# Recognition of a cupin domain by a minibinder

The surface covered on this cupin domain-containing protein, from a Chloroflexota bacterium, consisted mostly of β-strands bearing aliphatic and aromatic side chains, with charged residues among them and in nearby loops. The binder was a 69-residue miniprotein.

Target: MSTPAPLPWWSWGRWPRPSSWTTFIRRCLRSLFSPQVGCLRMTMFTGIIPSGRAPLHAHPHEEIVYILAGGGRLWIEADPVGELRPGSVVFVPIGVRHTLENTGPVDMKVLGAFSPAGSPEAKV

Starting binder: EIDLEEVEIRIKKTKDSSTLRIRVTVDGQRIRMEGEKTKDGKSRLSVYTDNKEKTASASGKKKAIILRL

Predicted starting complex, target first:
């Protein structure tokens, strides 16, 4: 199935940017506690994030992320708002567009939690 | 691979605030994270490791917090 030719987003494969948010989730995040295993009040996951900036996203969950290894940068919208290193903790309110960037040469490892429970793909 | 050995999650909710506490051991390091949100929009995030403790606060419902060790 081909993407429509006239839309700017259709050309995403020609940009130097990484894959879509759905692909990022599938490749980089692993669910630990979620509704699929009966955890109905929160979701916990781990992430192994390669070099580069993950796609900007927002979701209807508050999010806490602990940086286990590696380092990078938190982005809120188009603004880089803080440096991350092992031991850094980030809190992101519901609906805030954000992403993490791995600025180093090694994978950045994270522990994350959502409240309420659910998929990182959920729309705001 | 990330190795998780000990996981404890506690949620406490009152009419004035909610608190989430997570205690985990990750790759041999004990980590405790505590978040508190009051109904008036104030939030606090605390992180405790074996030899460090740091806390950060924010006012406003849409403020992200970064706590750096």
């Amino acid at each position: 199935m081909s993407t429509p030719a006239p839309l700017p987003w259709w050309s995403w494969g020609r940009w130097p940017r990484p894959s879509s948010w759905t692909t990022f989730i599938r490749r980089c995040l692993r669910s630990l506690f979620s509704p699929q295993v009966g955890c109905l009040r929160m979701t916990m996951f781990t992430g192994i994030i390669p070099s580069g900036r993950a796609p900007l996203h927002a979701h209807p969950h508050e999010e806490i992320v602990y940086i286990l290894a590696g380092g990078g940068r938190l982005w809120i919208e188009a603004d880089p708002v803080g440096e991350l290193r092992p031991g850094s903790v980030v809190f992101v309110p519901i609906g805030v567009r954000h992403t993490l960037e791995n600025t180093g040469p090694v994978d950045m490892k994270v522990l994350g939690a959502f409240s309420p429970a659910g998929s990182p793909e959920a729309k705001v | 691979e990330i190795d998780l050995e000990e996981v404890e999650i506690r949620i406490k909710k009152t009419k004035d605030s909610s608190t989430l506490r997570i205690r985990v051991t990750v790759d041999g390091q004990r980590i405790r994270m505590e978040g508190e949100k009051t109904k008036d929009g104030k939030s606090r995030l605390s992180v405790y490791t074996d030899n460090k403790e740091k806390t950060a606060s924010a006012s406003g419902k849409k403020k992200a917090i970064i706590l750096r060790l």

At the start, binder Ile65 and Leu67, in strand 6, formed backbone hydrogen bonds with target Phe91 and Val89. Strands 1 to 4 covered target residues including Met42, Met44, Ile64 and Tyr66, while the N-terminal loop reached target Leu32 and Thr46.

All structures and binding outcomes described here were predicted computationally, and none was measured. Each trial mutated the running best, and its mutations were carried forward only if the prediction improved.

## Trial 1

The mutation p.Leu67Phe reduced predicted binding. Binder Leu67 had paired through its backbone with target Val89, but the variant could not be placed reliably. The bulkier ring may have suited strand 6 less well, although the contacts did not establish why.

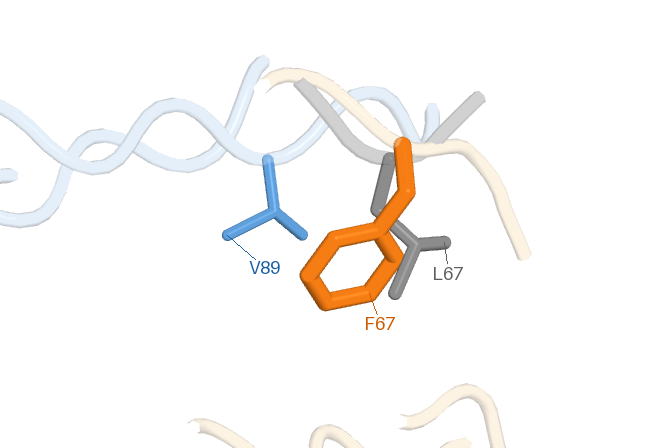
p.Leu67Phe beside target Val89, with the old side chain in gray, the new in orange and target residues in blue. Throughout, dashed lines are the polar contacts of just the one model drawn; some don't hold up in repeat predictions, and the text doesn't count them.

## Trial 2

With p.Glu1Ser and p.Leu4Tyr, the design came out behind in the prediction. In the binder's N-terminal loop, Glu1 had grazed target Lys109 and Leu4 had rested on target Leu32. No dependable complex emerged. Tyrosine may have fitted that aliphatic contact poorly, but neither mutation was tested alone.

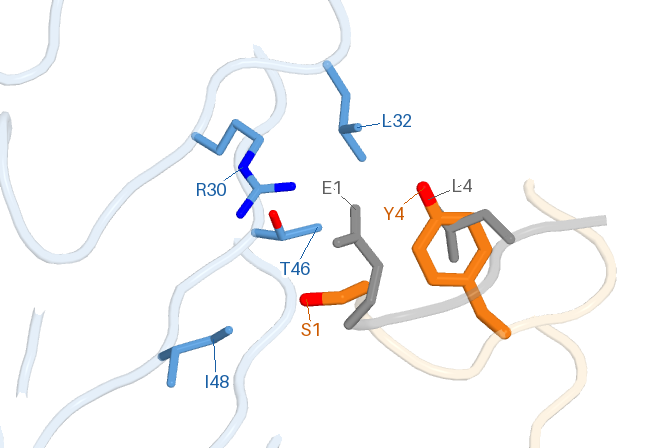
p.Leu4Tyr and p.Glu1Ser with target Arg30, Leu32, Thr46 and Ile48.

## Trial 3

Combining p.Ser43Met, p.Ala64Gly and p.Leu69Pro gave a poorer predicted binder. All three original residues had touched the target only lightly, yet the binding mode became uncertain. Flexible glycine and restrictive proline, flanking strand 6, could have disturbed its pairing with the target.

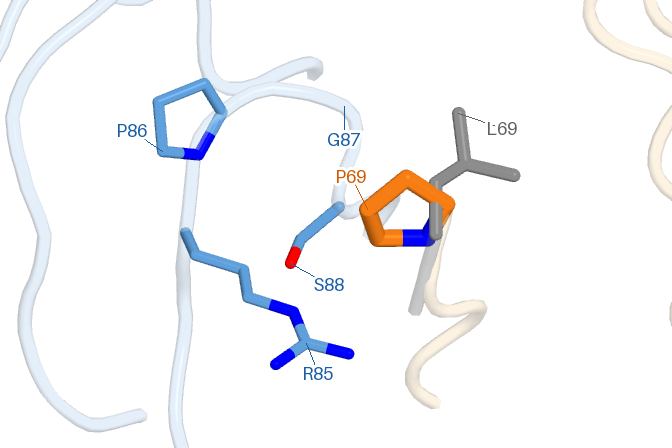
p.Leu69Pro near target Arg85, Pro86, Gly87 and Ser88.

## Trial 4

Predicted binding was essentially unchanged by p.Lys61Phe. The binder's loop lysine had brushed target Pro93, whereas phenylalanine lay against target Phe91. Binder Asp27 also gained a salt bridge to target Lys109. These additions brought no clear advantage, and the mutation was dropped.

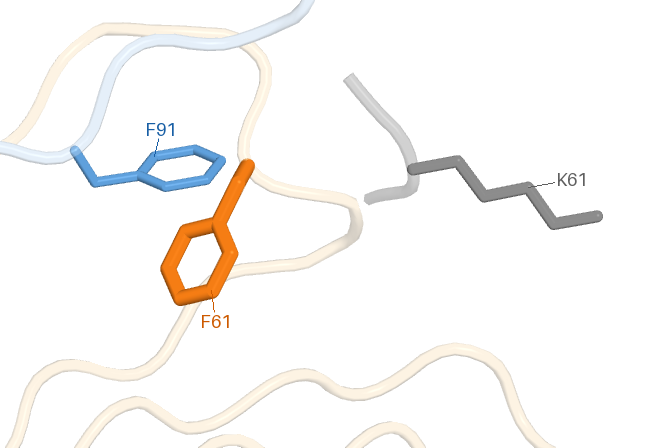
p.Lys61Phe beside target Phe91, with the old binder overlaid on the new pose.

## Trial 5

A predicted loss followed p.Leu45Ile, p.Ile66Glu and p.Leu67Val. Binder Leu45 had contacted target Ile64 and Val89, and binder Ile66 had covered target Leu74, Val81 and Gly82. The variant had no reliable placement. Bringing a carboxylate onto the latter, nonpolar patch was a plausible cost, though the other mutations may have contributed.

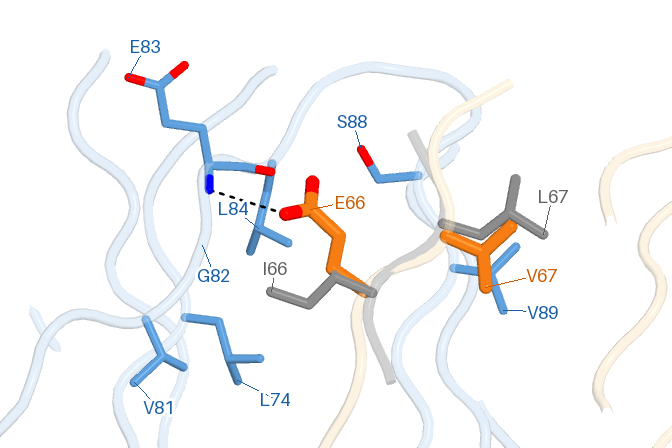
p.Ile66Glu and p.Leu67Val with target Leu74, Val81, Gly82 and Val89.

## Trial 6

The pair p.Ile22Asp and p.Arg68Leu came out behind in the prediction. Binder Ile22, in strand 2, had met target Met44, while binder Arg68 had lain along target Arg85 and hydrogen-bonded to the backbone of target Glu83. The new complex was poorly defined, perhaps because a charge faced nonpolar surface or because leucine lacked a side-chain donor.

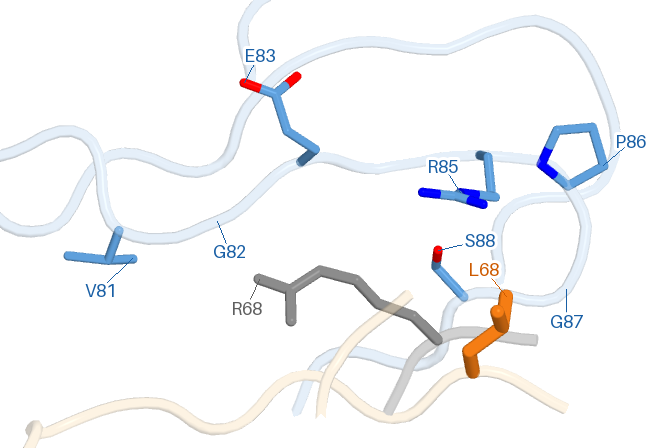
p.Arg68Leu near target Glu83, Arg85 and Ser88.

## Trial 7

Together, p.Ile2Phe, p.Ser43Gln and p.Lys61Glu left predicted binding about level. Binder Phe2 kept the isoleucine's contacts and added target Ile48, and binder Gln43 settled against target Phe91 and Pro93. However, binder Glu61 made no lasting contact, and binder Lys37 lost its salt bridge to target Glu62. The starting design remained the running best.

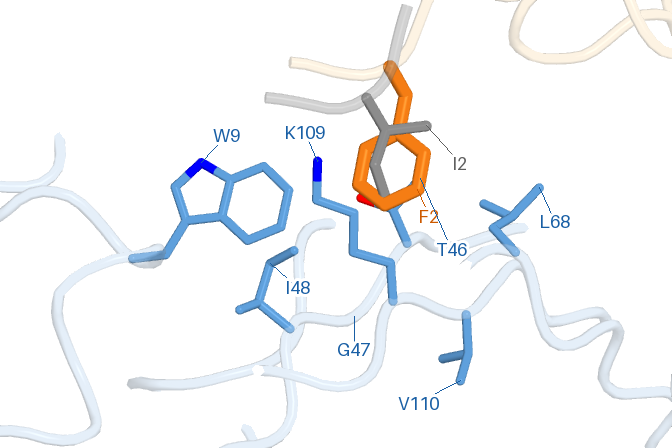
p.Ile2Phe among target Thr46, Ile48, Leu68 and Lys109.

## Trial 8

The mutations p.Ile66Leu and p.Arg68Asn improved predicted binding and were carried forward. Binder Leu66 retained target Leu74 and Gly82 but gave up Val81. Binder Asn68 stayed against target Arg85, hydrogen-bonding to target Ser88 instead of the Glu83 backbone. A neutral amide may have suited the neighbouring arginine better than another positive charge, although its effect was not isolated.

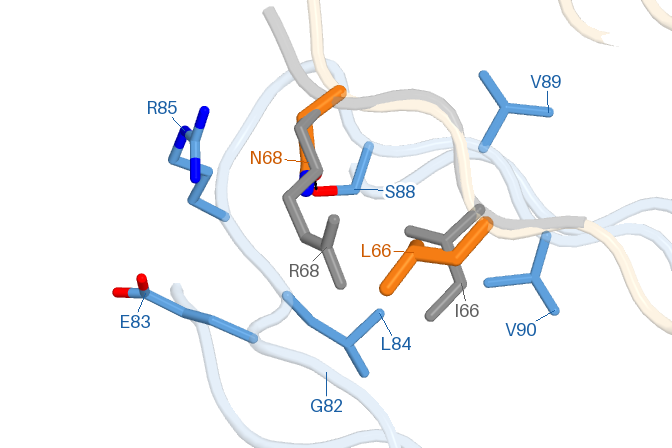
p.Ile66Leu and p.Arg68Asn with target Gly82, Glu83, Arg85 and Ser88.

## Trial 9

On its own, p.Ala64His made a better predicted binder, which became the running best. In the loop before strand 6, alanine had contacted target Ile76, and histidine extended to target Val81 as well. The ring probably helped by covering nonpolar surface beyond a methyl group's reach.

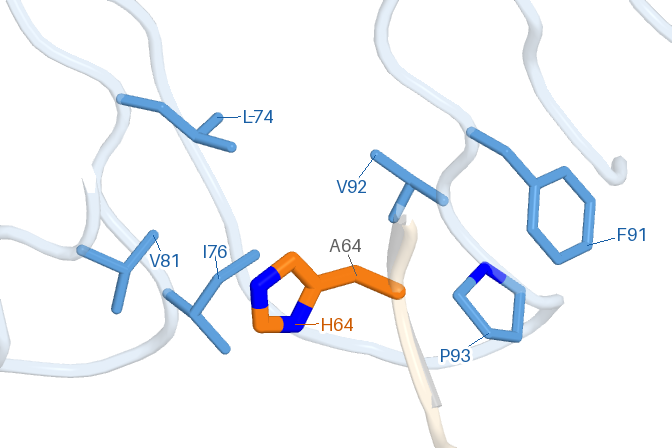
p.Ala64His with target Ile76, Val81, Phe91 and Pro93.

## Trial 10

Introducing p.Lys63Trp and p.Leu69Ser caused a large predicted loss. Binder Lys63 had only skimmed target Phe91 and Pro93, as binder Leu69 had target Arg85 and Gly87. Such faint loop contacts did not explain why the variant lacked a credible binding mode.

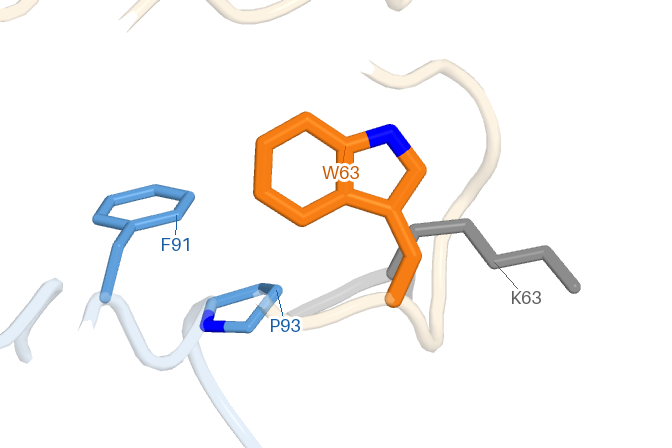
p.Lys63Trp beside target Phe91 and Pro93.

## Trial 11

The variant with p.Glu1Trp and p.Leu67Phe came out far behind in the prediction. Binder Glu1 had formed a salt bridge with target Arg30, which tryptophan traded for glancing contact with target Ile48 and Lys109. Binder Phe67 kept the backbone bond to target Val89 and leaned against that residue. The lost charge pair may have mattered, but p.Leu67Phe had already been unfavourable alone.

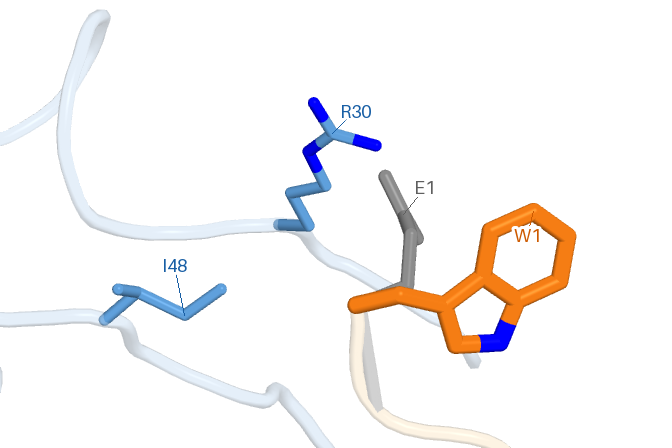
p.Glu1Trp with target Arg30 and Ile48.

## Trial 12

Predicted binding was sharply reduced by p.Met33Glu, p.Lys63Phe and p.Leu69His. Binder Met33, in strand 3, had rested on target Tyr66, while the two loop residues had made marginal contact. No trustworthy arrangement resulted. Burying glutamate could have been costly, but positions 63 and 69 had also changed in trial 10.

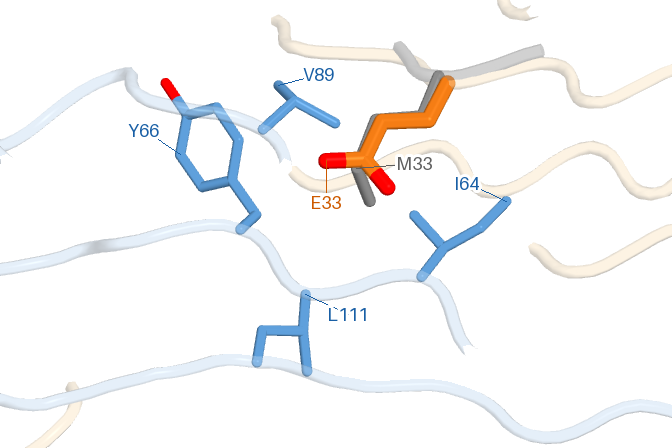
p.Met33Glu among target Ile64, Tyr66, Val89 and Leu111.

## Trial 13

The set p.Leu20Met, p.Gly35Ser and p.Leu67Ile produced a predicted gain and was retained. Binder Met20 turned light touches on target Met42, Ile64 and Ser115 into packing, and binder Ser35 also closed on target Ile64. Binder Ile67 preserved the backbone bond to target Val89. Elsewhere, binder Leu45 reached target Phe91, and binder Asn68 hydrogen-bonded to the target's Glu83 backbone. Fuller coverage around target Ile64 plausibly contributed to the joint gain.

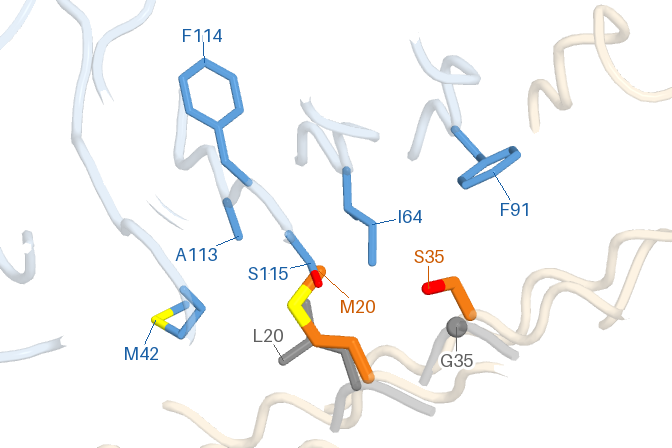
p.Leu20Met and p.Gly35Ser with target Met42, Ile64, Phe91 and Ser115.

## Trial 14

With p.Ile2Arg, p.Leu4Glu and p.Lys13Tyr, the design was a much poorer predicted binder. Binder Ile2 had covered target Thr46, Ile48, Leu68 and Lys109, and binder Leu4 had met target Leu32 and Leu111. Binder Lys13 had scarcely reached target Ser115. Placement became unreliable, probably because charges replaced hydrophobic anchors, though the mutations were not separated.

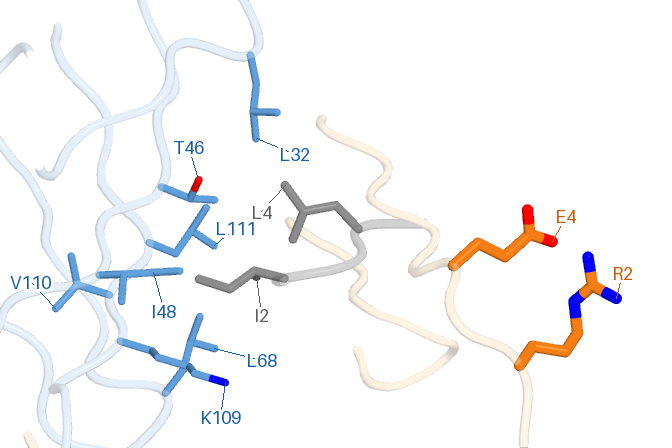
p.Ile2Arg and p.Leu4Glu near target Leu32, Leu68, Lys109 and Leu111, with the variant overlaid on the earlier pose.

## Trial 15

The mutations p.Leu66Asp and p.Ile67Ala greatly reduced predicted binding. Binder position 66 lost target Gly82, and position 67 lost its backbone bond to target Val89. The binder shifted, gaining contacts with target Cys39, Arg41 and Lys109 while its Ile9 left target Met42 and Met44. Aspartate and alanine favour strands less than the residues they replaced, which may have loosened the pairing.

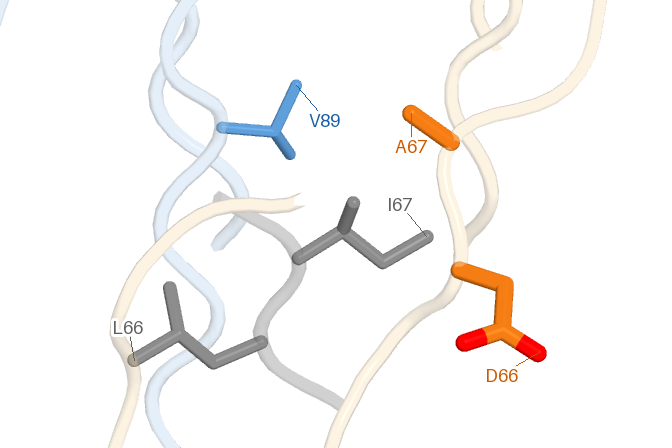
p.Leu66Asp and p.Ile67Ala with target Val89, the old binder overlaid on the new pose.

## Trial 16

The single mutation p.Lys63Leu came out far behind in the prediction. The lysine's slight contacts with target Phe91 and Pro93 did not explain why the complex became uncertain. The result did suggest that replacing binder Lys63 had contributed to the losses in trials 10 and 12.

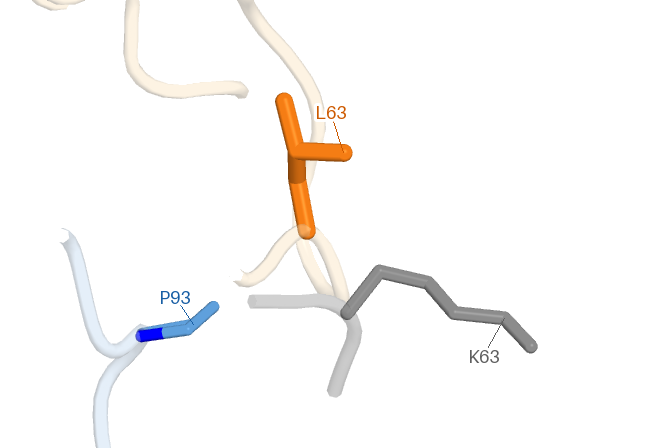
p.Lys63Leu beside target Pro93.

## Trial 17

Carrying p.Asp3Arg, p.Ile11Ala and p.Arg21Leu, the design came out ahead in the prediction and became the running best. Binder position 3 still made no stable contact, Ala11 kept target Arg41 and Met42, and binder Leu21 just reached target Met42. Elsewhere, binder Ser18 gained a hydrogen bond to target Glu62, and binder Met20 added target Glu62 and Glu63, while binder Ile22 and Lys62 left target Met44 and Val96, respectively. The benefit may have come indirectly, through a resettling of strand 2.

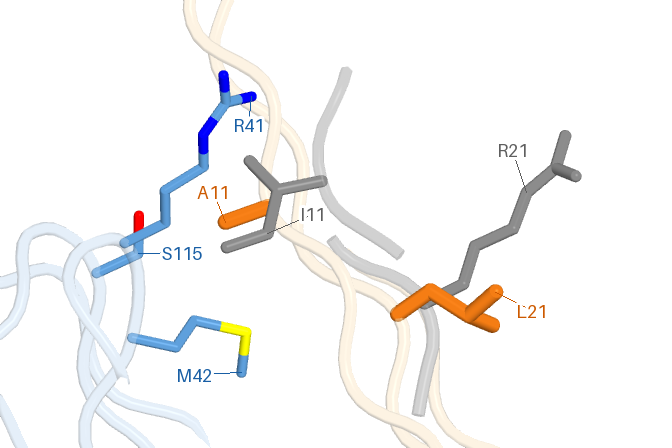
p.Ile11Ala and p.Arg21Leu with target Arg41, Met42 and Ser115.

## Trial 18

After p.Ile9Leu, p.Arg10Glu and p.Lys37His, predicted binding was about the same, so the running best stood. Each position kept its partners: binder Leu9 lay on target Phe33, Met42 and Met44, binder Glu10 grazed target Met42, and binder His37 met target Phe91 and Pro93. Extra packing by binder Leu4 and Met20 made no evident difference.

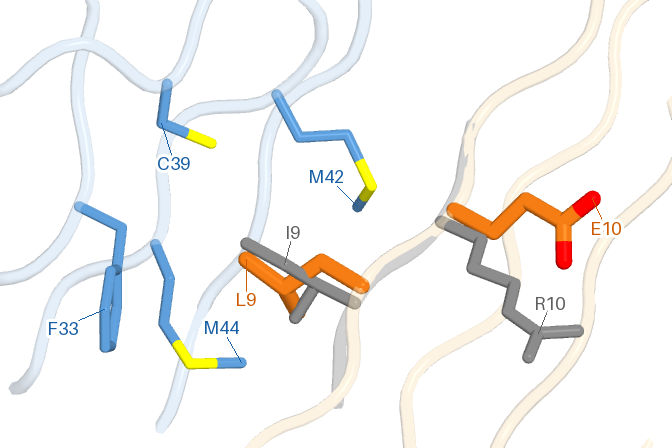
p.Ile9Leu and p.Arg10Glu with target Phe33, Cys39, Met42 and Met44.

## Trial 19

The combination p.Val7Pro, p.Ile9Leu and p.Ile31Val brought a large predicted loss. Binder Pro7 lost valine's contacts with target Phe33 and Met44, and binder Leu9 merely brushed target Met42, although binder Val31 kept target Tyr66. Binder Ile2 also withdrew from target Thr46, Ile48 and Lys109. Since Leu9 had been tolerated in trial 18, proline distorting the N-terminal loop was a likely but unproven cause.

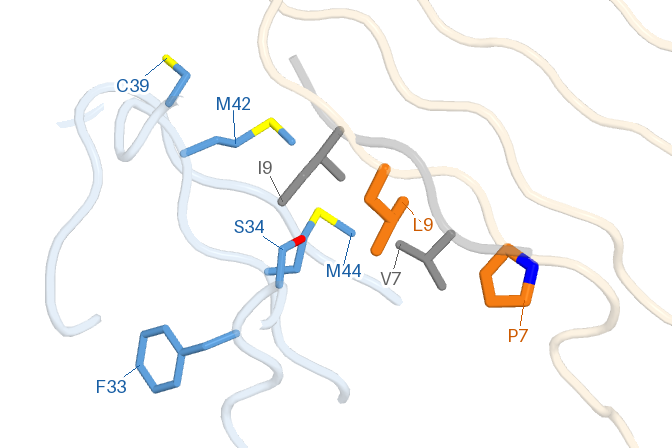
p.Ile9Leu and p.Val7Pro with target Phe33, Met42 and Met44.

## The final design

The best design overall came from trial 17 and was a far better predicted binder than the start, with a confidently modelled interface. It carried p.Asp3Arg, p.Ile11Ala, p.Leu20Met, p.Arg21Leu, p.Gly35Ser, p.Ala64His, p.Ile66Leu, p.Leu67Ile and p.Arg68Asn.

Final binder: EIRLEEVEIRAKKTKDSSTMLIRVTVDGQRIRMESEKTKDGKSRLSVYTDNKEKTASASGKKKHILINL

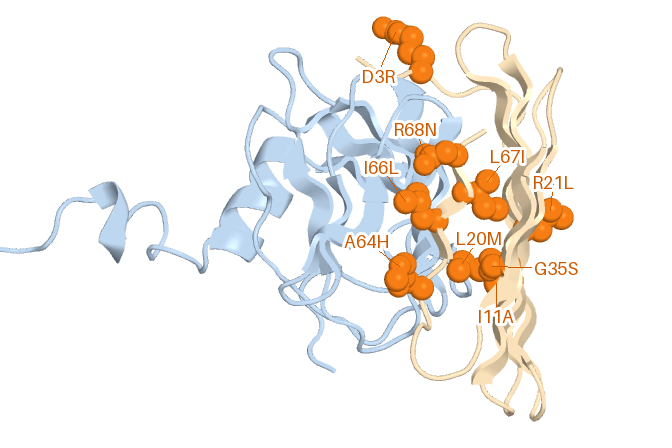
The final complex, with the target in pale blue, the binder in pale orange and side chains that differ from the start as orange spheres.

## What the target wanted

The predictions favoured a binder strand paired with target Val89 and Phe91, with sizeable aliphatic residues at binder positions 65 to 67. Flanking these, histidine at 64 covered target Ile76 and Val81, and asparagine at 68 supplied hydrogen bonds. Only the histidine's benefit was isolated.

They also favoured hydrophobic side chains at binder positions 2, 4, 7 and 9, over target Leu32, Phe33, Met44 and Leu68, and at 20, 22, 33, 45 and 47, around target Met42, Ile64, Tyr66 and Val89. Methionine at 20 and a small serine at 35 accompanied closer packing there.

The changes to avoid, on these predictions, were phenylalanine at binder position 67 and hydrophobic replacements for binder Lys63. Charges at 2, 4, 22, 33 or 66, proline at 7 or 69, and alanine at 67 were also disfavoured, though only ever seen alongside other mutations.